User: The target is an SCP2 domain-containing protein from an unclassified Pseudonocardia.

Target sequence: MRDGNAKDVDPSLFARLVKTASKQQLATVMSSEVRRPVLEAIFGRMSEFYSSKGASGNRQVVHWHIKDGSTTDSFQTVLQNGTCTVTEGTDEDARTALTMPGTEFLKVATNNANPVTLFMTRKLKVSGDVGFATALQKMFQIPSA

Starting minibinder sequence: SSSAERILAVARPAIRKLRRAKRRLSGGDPDNIELVRYLAPIVIRYYERRARENGGPGGAREIRRSLKRAMKAVYRIFRESAEEQQ

The two are predicted to dock like this:
């Protein structure tokens, strides 16, 4: 195992790989023991892409539910004072919660799907403040393929 | 730690299998090869971390079993693209 250089993992490469992966490959990622490592890798880097441009100091809490059948993996993002903190689980009340299947999340997280389109086609479910959920995509500078 | 080293020992044969498969398909789809190259370290690093955090004998064994299943899934992902390229 190489002694880690985390910068060897290129987010733009990941976006290209998700773009070109087959539907079956993405399904296998999200239905196997590869799922949790991938989800934690994505959420663990979420703060790197956060832009606090124009943000207030107010605390905003977002829940993410990655749901496939009876399996749900949940994460929490807290935005406050220009910072973004991501943890596993949901221990605070959220302004908005987003629920989607794992393969759709892979696409959203790599700019390979528009979250508004997923909402309109019922692949992304939003509870709470829908307007804030719409604004979230502008707060993150996610590398494209 | 020794738990992390045992995780790496489980991963090494799976990595060799992926490298052999990659050599046989060296003229194949470069993105499929890169997908496997991208996923394997993520999987190994995750289970290495879990093993460090859960170093008890029962926990470490279950973590190693999960790693074996995850590496089998990585191999399956690799094979799935080869089948769909036909």
């Amino acid at each position: 195992m190489r002694d880690g250089n985390a910068k060897d993992v290129d987010p733009s490469l990941f976006a290209r790989l998700v773009k070109t992966a087959s539907k079956q490959q993405l399904a296998t990622v999200m239905s196997s023991e590869v799922r949790r490592p991938v989800l934690e890798a994505i959420f663990g880097r979420m703060s790197e892409f956060y832009s606090s441009k124009g943000a207030s100091g107010n605390r905003q809490v977002v829940h993410w539910h990655i749901k496939d059948g009876s399996t749900t993996d949940s994460f929490q993002t807290v935005l406050q004072n220009g910072t973004c903190t991501v943890t596993e689980g949901t221990d605070e009340d959220a302004r908005t919660a987003l629920t989607m299947p794992g393969t759709e999340f892979l696409k959203v997280a790599t700019n390979n799907a528009n979250p508004v389109t997923l909402f309109m086609t019922r692949k992304l479910k939003v509870s709470g403040d829908v307007g804030f959920a719409t604004a979230l995509q502008k707060m993150f500078q996610i590398p494209s393929a | 730690s020794s738990s992390a080293e045992r995780i790496l020992a489980v991963a090494r044969p799976a990595i060799r299998k992926l490298r052999r498969a990659k050599r046989r398909l060296s003229g194949g789809d470069p993105d499929n090869i890169e997908l496997v190259r991208y996923l394997a370290p993520i999987v190994i690093r995750y289970y290495e971390r879990r093993a460090r955090e859960n170093g008890g004998p029962g926990g470490a064994r279950e973590i190693r079993r999960s790693l074996k299943r995850a590496m089998k899934a990585v191999y399956r992902i690799f094979r799935e693209s080869a089948e769909e390229q036909q």

All structures and binding effects discussed here are computed predictions, not experimental findings.

In the first round, how would the binder substitution I42A change the interaction with the target?

Model: It is predicted to weaken it greatly. Ile42, on the binder's second helix, rests against target Pro37. Alanine hardly reaches that proline, and binder Tyr47 loses its packing there too. This suggests that the site needs a sizeable nonpolar side chain.

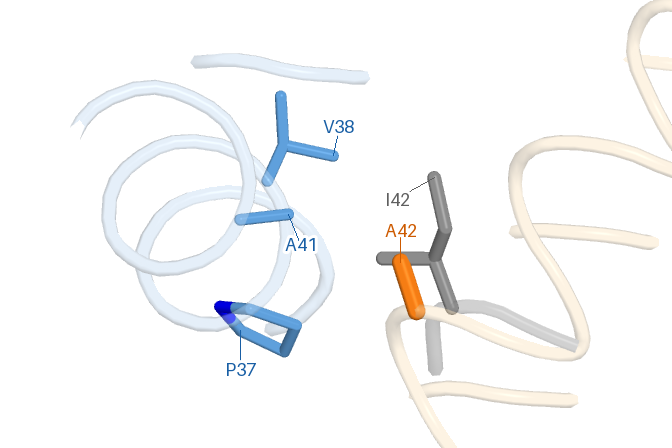
I42A beside target Pro37, Val38 and Ala41, with the old side chain gray, the new one orange and the target's residues blue. Dashes in these pictures mark polar contacts in a single prediction; the discussion ignores those that don't recur across predictions.

User: In which direction does binding move with E34L, R49P and E80A together?

Model: Downward, by the prediction. Leu34 keeps the contact with target Leu17, but Ala80 gives up hydrogen bonds to target Gln24 and Thr28. Pro49 loses the salt bridge to target Glu40, although binder Arg50 takes it over and binder Glu53 pairs with target Arg2. Proline may disturb the second helix, but no substitution can be singled out.

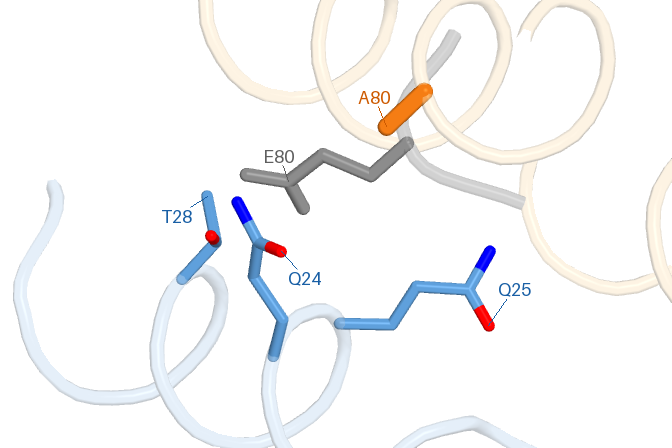
E80A with target Gln24, Gln25 and Thr28.

User: Would I77H make the binder better?

Model: Probably not; its predicted binding is far worse. Ile77, on the third helix, lies against target Gln25, Thr28 and Val29, and its backbone hydrogen-bonds to Gln25. Histidine keeps only the packing against Gln25, while binder Glu80 and Glu84 lose hydrogen bonds to the target. A polar ring seems a poor replacement here, despite new contacts elsewhere.

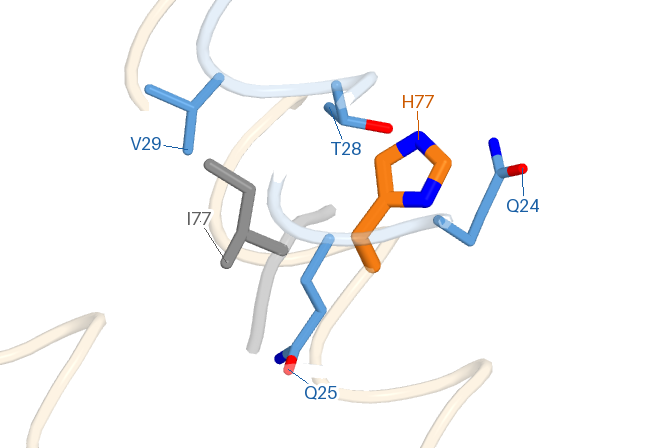
I77H with target Gln24, Gln25, Thr28 and Val29.

User: What is the expected outcome of A70Q, I77L and E80K?

Model: Sharply diminished binding is expected. In the starting design, these third-helix positions meet target Glu33 and the patch around Gln25 and Thr28. The variant cannot be placed reliably on the target, so its contacts offer no explanation.

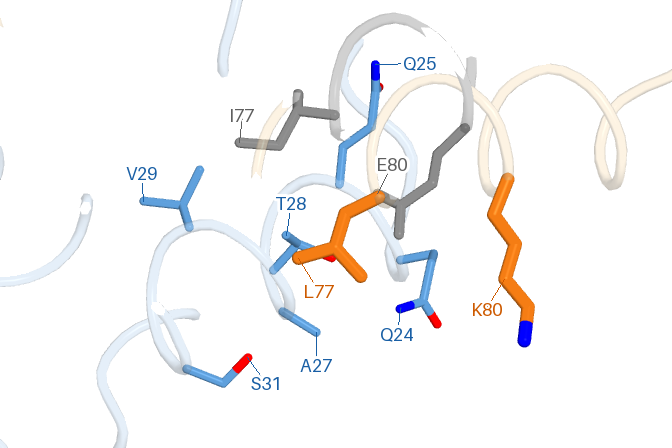
I77L and E80K, overlaid on the earlier design's pose, near target Gln24, Gln25, Thr28 and Val29.

User: Does the binder hold the target better with A73L?

Model: No, it is modelled to bind much worse. Ala73, on the third helix, only grazes target Thr28, Ser32 and Val34. Leucine presses against Thr28 and Ser32, but binder Ile77 and Glu80 lose their hydrogen bonds to target Gln25 and Thr28. The extra bulk may wedge the helix away.

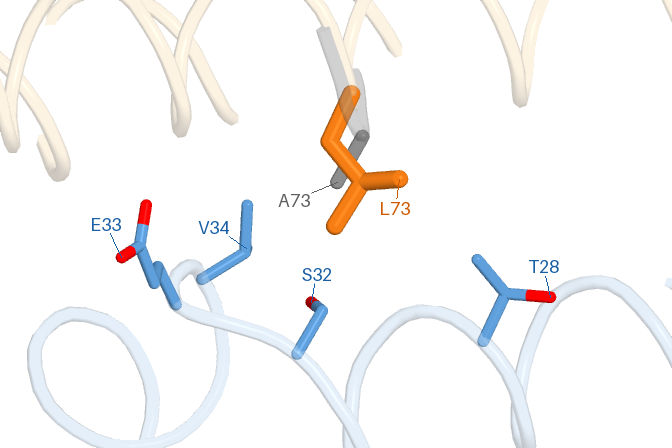
A73L with target Thr28, Ser32, Glu33 and Val34.

User: Tighter or looser after R49M, A70Q and E80Q?

Model: Far looser, as computed. The original residues form a salt bridge with target Glu40, sit against Glu33 and hydrogen-bond to Gln24 and Thr28. No dependable bound arrangement emerges for the variant. A70Q also appeared in the other variant that could not be placed, which makes it a suspect, though its effect is not isolated.

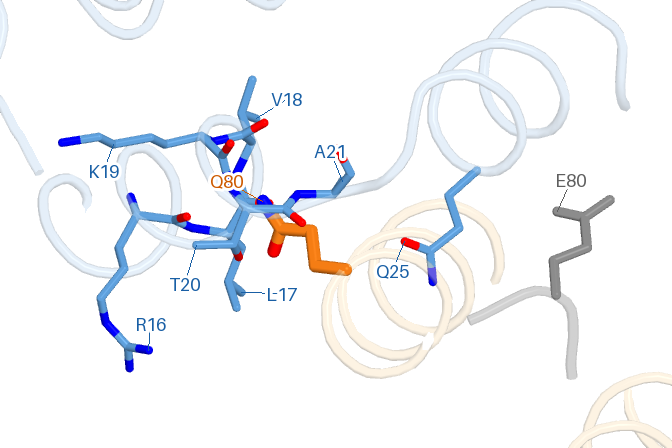
E80Q, overlaid on the earlier design's pose, with target Arg16 through Ala21 and Gln25.

User: How would S81R change the interaction?

Model: It is predicted to strengthen it. Ser81, on the third helix, scarcely reaches target Gln25. Arginine lies along that residue and hydrogen-bonds both to it and to the backbone of target Thr20. Binder Asp31 and Arg45 also gain contacts, while binder Glu84 loses its bond to target Ser22. Arginine's length and hydrogen-bond donors probably suit this polar edge. S81R is carried forward in the best design so far.

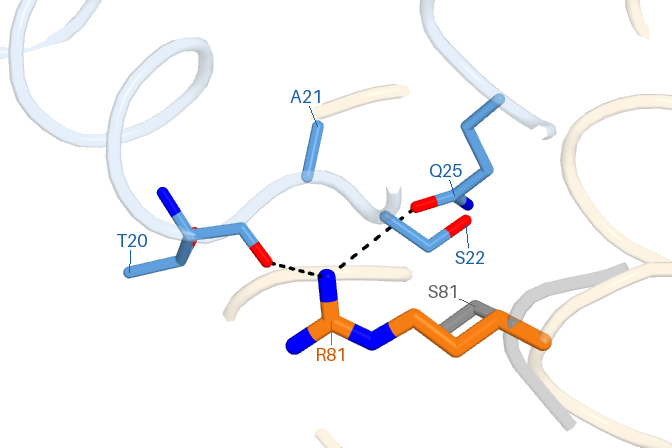
S81R with target Thr20, Ala21, Ser22 and Gln25.

User: On that design, which way does E80Q move binding?

Model: Neither way, according to the prediction. Like glutamate, glutamine touches target Gln24 and hydrogen-bonds to Thr28, so the charge appears dispensable. Binder Arg81 loses its bond to target Gln25 and binder Arg45 leaves target Gly4, at no evident cost. Glu80 stays.

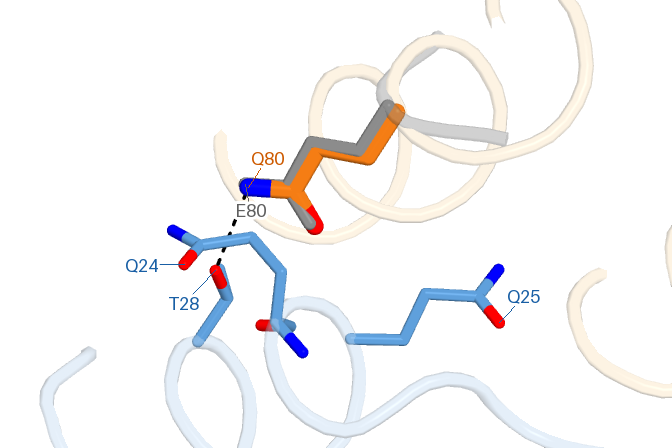
E80Q with target Gln24, Gln25 and Thr28.

User: Would R19D, Y38L and S66L make the binder better?

Model: Probably, yes: predicted binding improves. On the second helix, Leu38 covers the same nonpolar target patch as tyrosine, formed by Val9, Phe14 and Leu17. On the third, Leu66 packs against target Glu33 where serine made a hydrogen bond. Position 19, on the first helix, has no lasting target contact either way.

Among other shifts, binder Asp31 moves from target Thr20 to Leu17, and binder Arg49 loses its salt bridge. The leucines may fit their surfaces better, but the credit cannot be divided. All three substitutions join S81R in the best design so far.

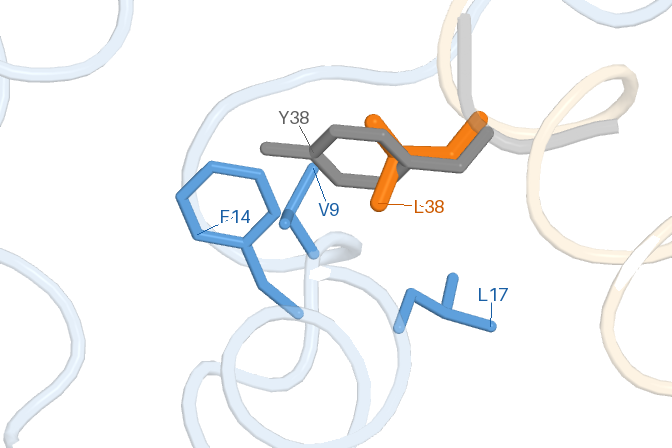
Y38L with target Val9, Phe14 and Leu17.

User: What outcome is expected from E80N?

Model: Binding is expected to be about unchanged. The shorter asparagine only brushes target Gln24 and loses the hydrogen bond to Thr28, which suggests that this bond contributes little. The substitution is not kept.

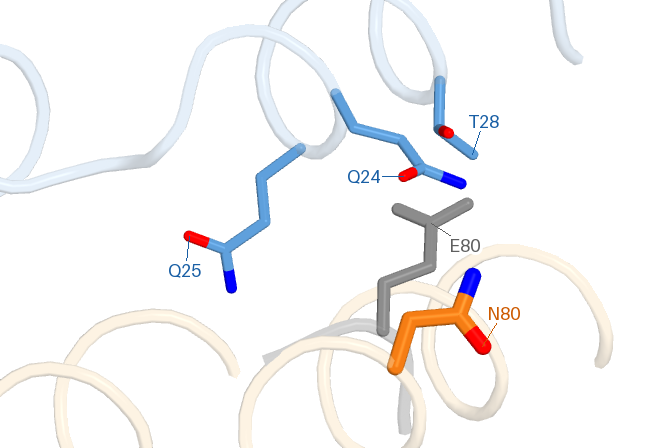
E80N with target Gln24, Gln25 and Thr28.

User: Does the design bind better with A11G?

Model: No, the prediction is worse. Neither alanine nor glycine at this first-helix position makes a steady contact with the target, so the interface does not explain the result. Glycine's flexibility may destabilize the helix.

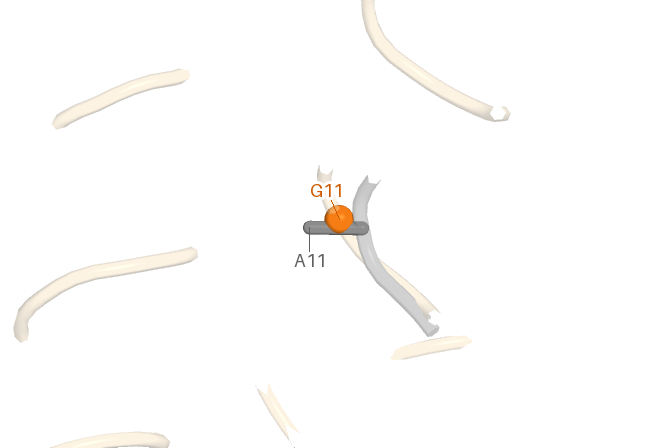
A11G, with no target residue close enough to be drawn.

User: Tighter or looser with E34R, V74L and E80Q?

Model: Looser, as modelled. Binder Arg34 still touches target Leu17, but brings a positive charge close to target Arg16. Leu74 makes fuller contact with target Val34, and Gln80 keeps glutamate's contacts. Charge repulsion could contribute, though this round cannot separate the three substitutions.

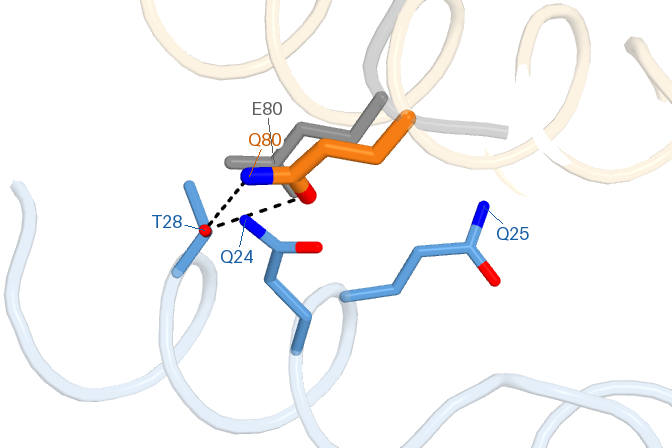
E80Q with target Gln24, Gln25 and Thr28.

User: How would E80Q alone affect the best design so far?

Model: It likely wouldn't change predicted binding. Glutamine again preserves the contacts with target Gln24 and Thr28, and Glu80 is retained. This points to E34R, V74L or both as the source of the previous round's decline.

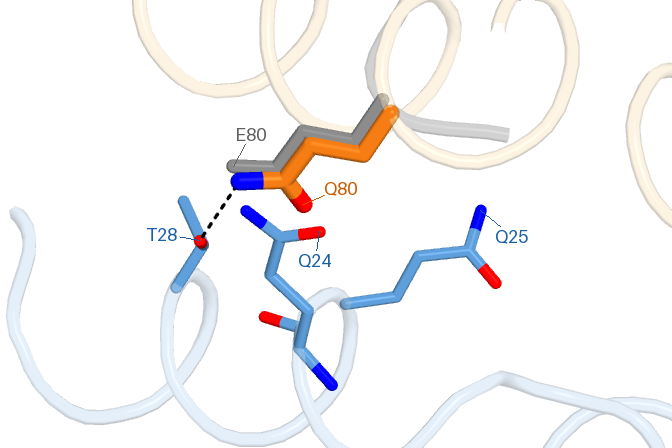
E80Q beside target Gln24, Gln25 and Thr28.

User: And in which direction does V74L alone take binding?

Model: Downward, by the prediction. Val74, on the third helix, just skims target Val34, whereas leucine packs against it, and binder Arg49 regains its salt bridge to target Glu40. Those gains do not account for a decline. Perhaps leucine fits less comfortably between the helices.

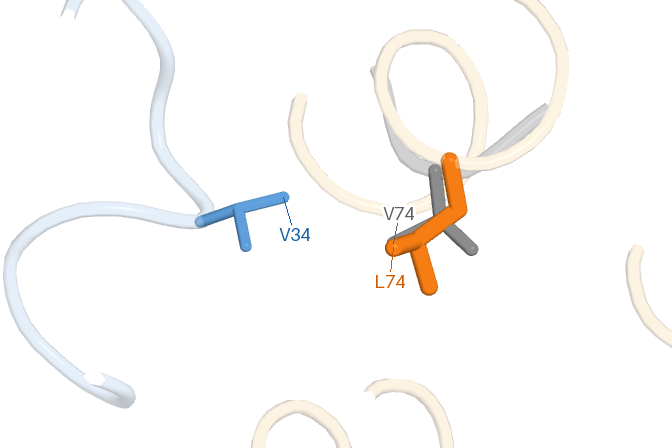
V74L with target Val34.

User: Would I44M be an improvement?

Model: Probably not; computed binding is far worse. Position 44 is on the second helix, but neither side chain engages the target consistently. The return of binder Arg49's salt bridge does not explain the loss. Isoleucine may instead be needed for the binder's own packing.

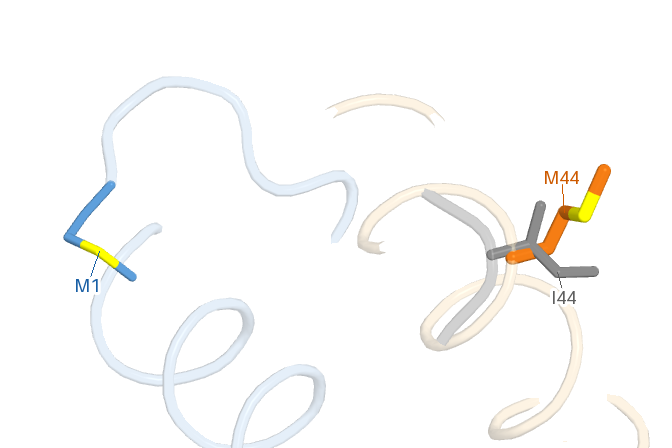
I44M with target Met1.

User: What is the expected result of Y46E?

Model: Greatly diminished binding is expected. Tyr46, on the second helix, spreads across target Arg36, Pro37 and Glu40. The variant has no trustworthy placement, but glutamate would plausibly remove that broad contact and put a negative charge near target Glu40.

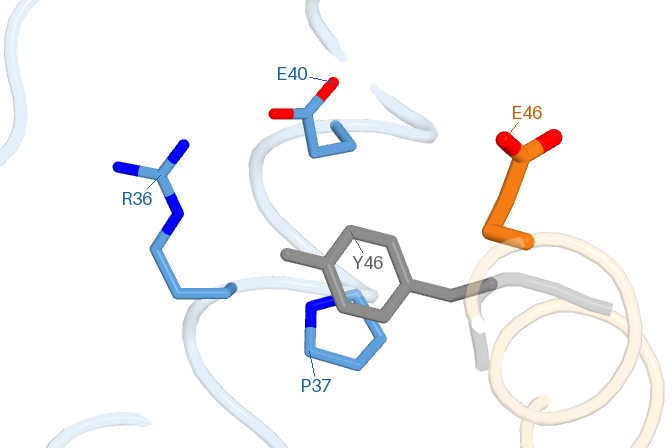
Y46E, overlaid on the earlier design's pose, with target Arg36, Pro37 and Glu40.

User: Is binding better with L39Y, R69K and E80S?

Model: No, it is predicted to be worse. Tyr39, on the second helix, fills more space than leucine, meeting target Leu17, Val29, Val34 and Val38. Lys69 touches target Glu33 without arginine's salt bridge, and Ser80 switches to target Gln25. Binder Asn32 and Ile77 lose their hydrogen bonds to that glutamine. The losses may outweigh the added packing, though no single cause is clear.

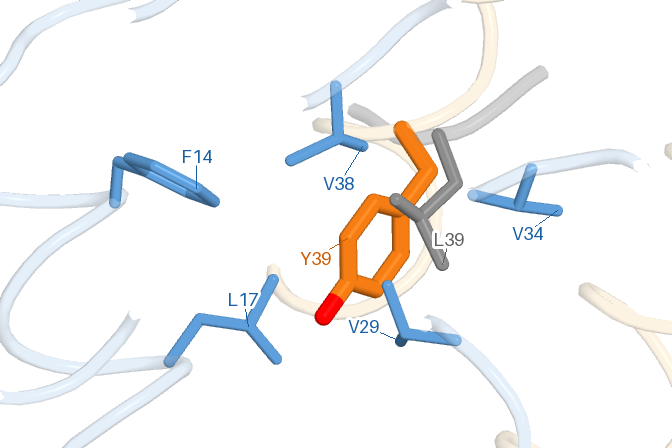
L39Y with target Phe14, Leu17, Val29, Val34 and Val38.

User: Tighter or looser after L35N, R69N and I77F?

Model: Much looser, as computed. Asn35 puts a polar group against target Leu17, which leucine only grazed, and Asn69 cannot form the salt bridge with target Glu33. Phe77 gains target Leu17 and Ala21 but leaves Thr28, while binder Asp31, Asn32 and Glu34 lose contacts. The ring may crowd that region, but any of the substitutions could be responsible.

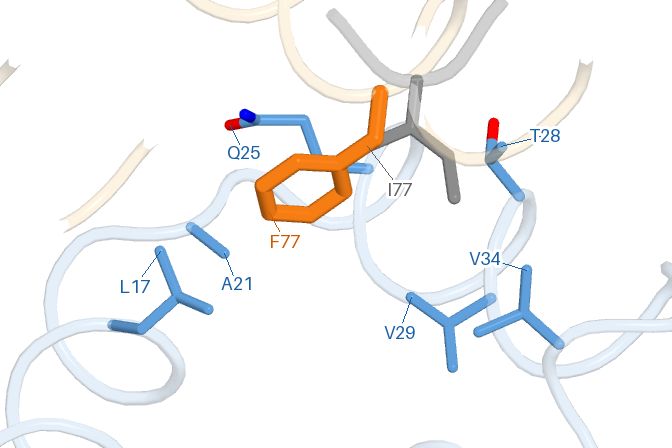
I77F with target Leu17, Ala21, Gln25, Thr28, Val29 and Val34.

User: How would E34D change the interaction?

Model: It is predicted to weaken it. Aspartate keeps both the charge and the contact with target Leu17, so the contacts give no clear reason. Its shorter reach or lower tendency to form a helix may matter.

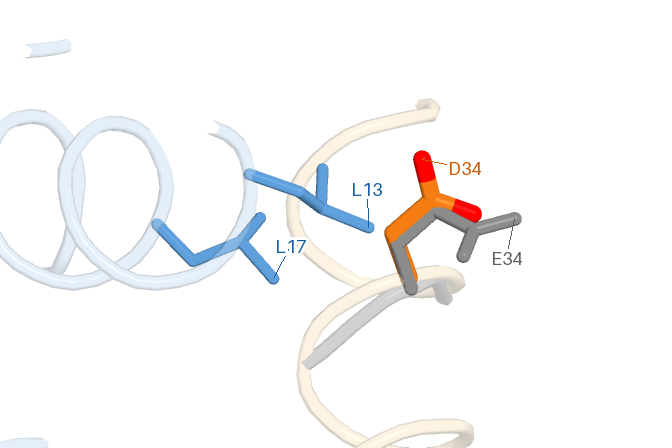
E34D with target Leu13 and Leu17.

User: Which design is the best overall?

Model: The one carrying R19D, Y38L, S66L and S81R. It is predicted to bind far better than the starting design, and its interface is modelled with confidence.

Final sequence: SSSAERILAVARPAIRKLDRAKRRLSGGDPDNIELVRLLAPIVIRYYERRARENGGPGGAREIRRLLKRAMKAVYRIFRERAEEQQ

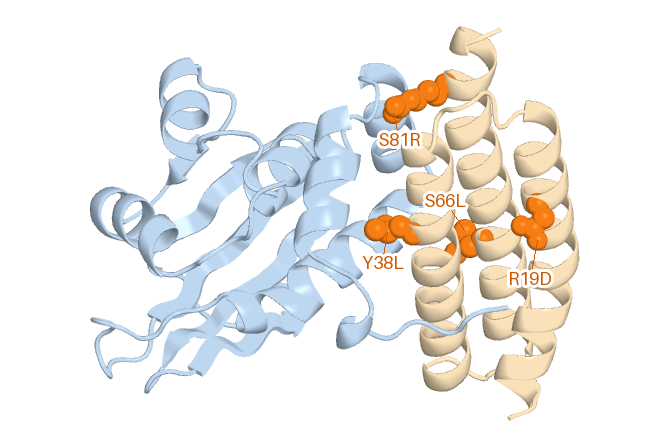
The final complex, with the target pale blue, the binder pale orange and the side chains that differ from the start as orange spheres.

User: What does this target want from a binder?

Model: The predictions favor close nonpolar packing from the binder's second and third helices. Binder Ile42, Val43, Tyr46 and Tyr47 gather around target Pro37, Leu38 covers target Val9, Phe14 and Leu17, and Ile77 lies against target Gln25, Thr28 and Val29. Single substitutions most clearly support isoleucine at 42 and 77 and tyrosine at 46.

Around that core, they favor a long hydrogen-bond donor at binder position 81, reaching the backbone of target Thr20, and glutamate over aspartate at 34. The best design also pairs its Asp31 with target Arg16 and its Arg69 with target Glu33, with its Leu66 alongside. Binder position 80 accepts glutamate, glutamine or asparagine about equally.

In the binder, the predictions argue against shrinking Ile42, putting an acid at 46 or histidine at 77, and enlarging Ala73 or Val74 to leucine, even though that adds contact. They also favor keeping Ala11 and Ile44, which may support the fold that holds the interface in place.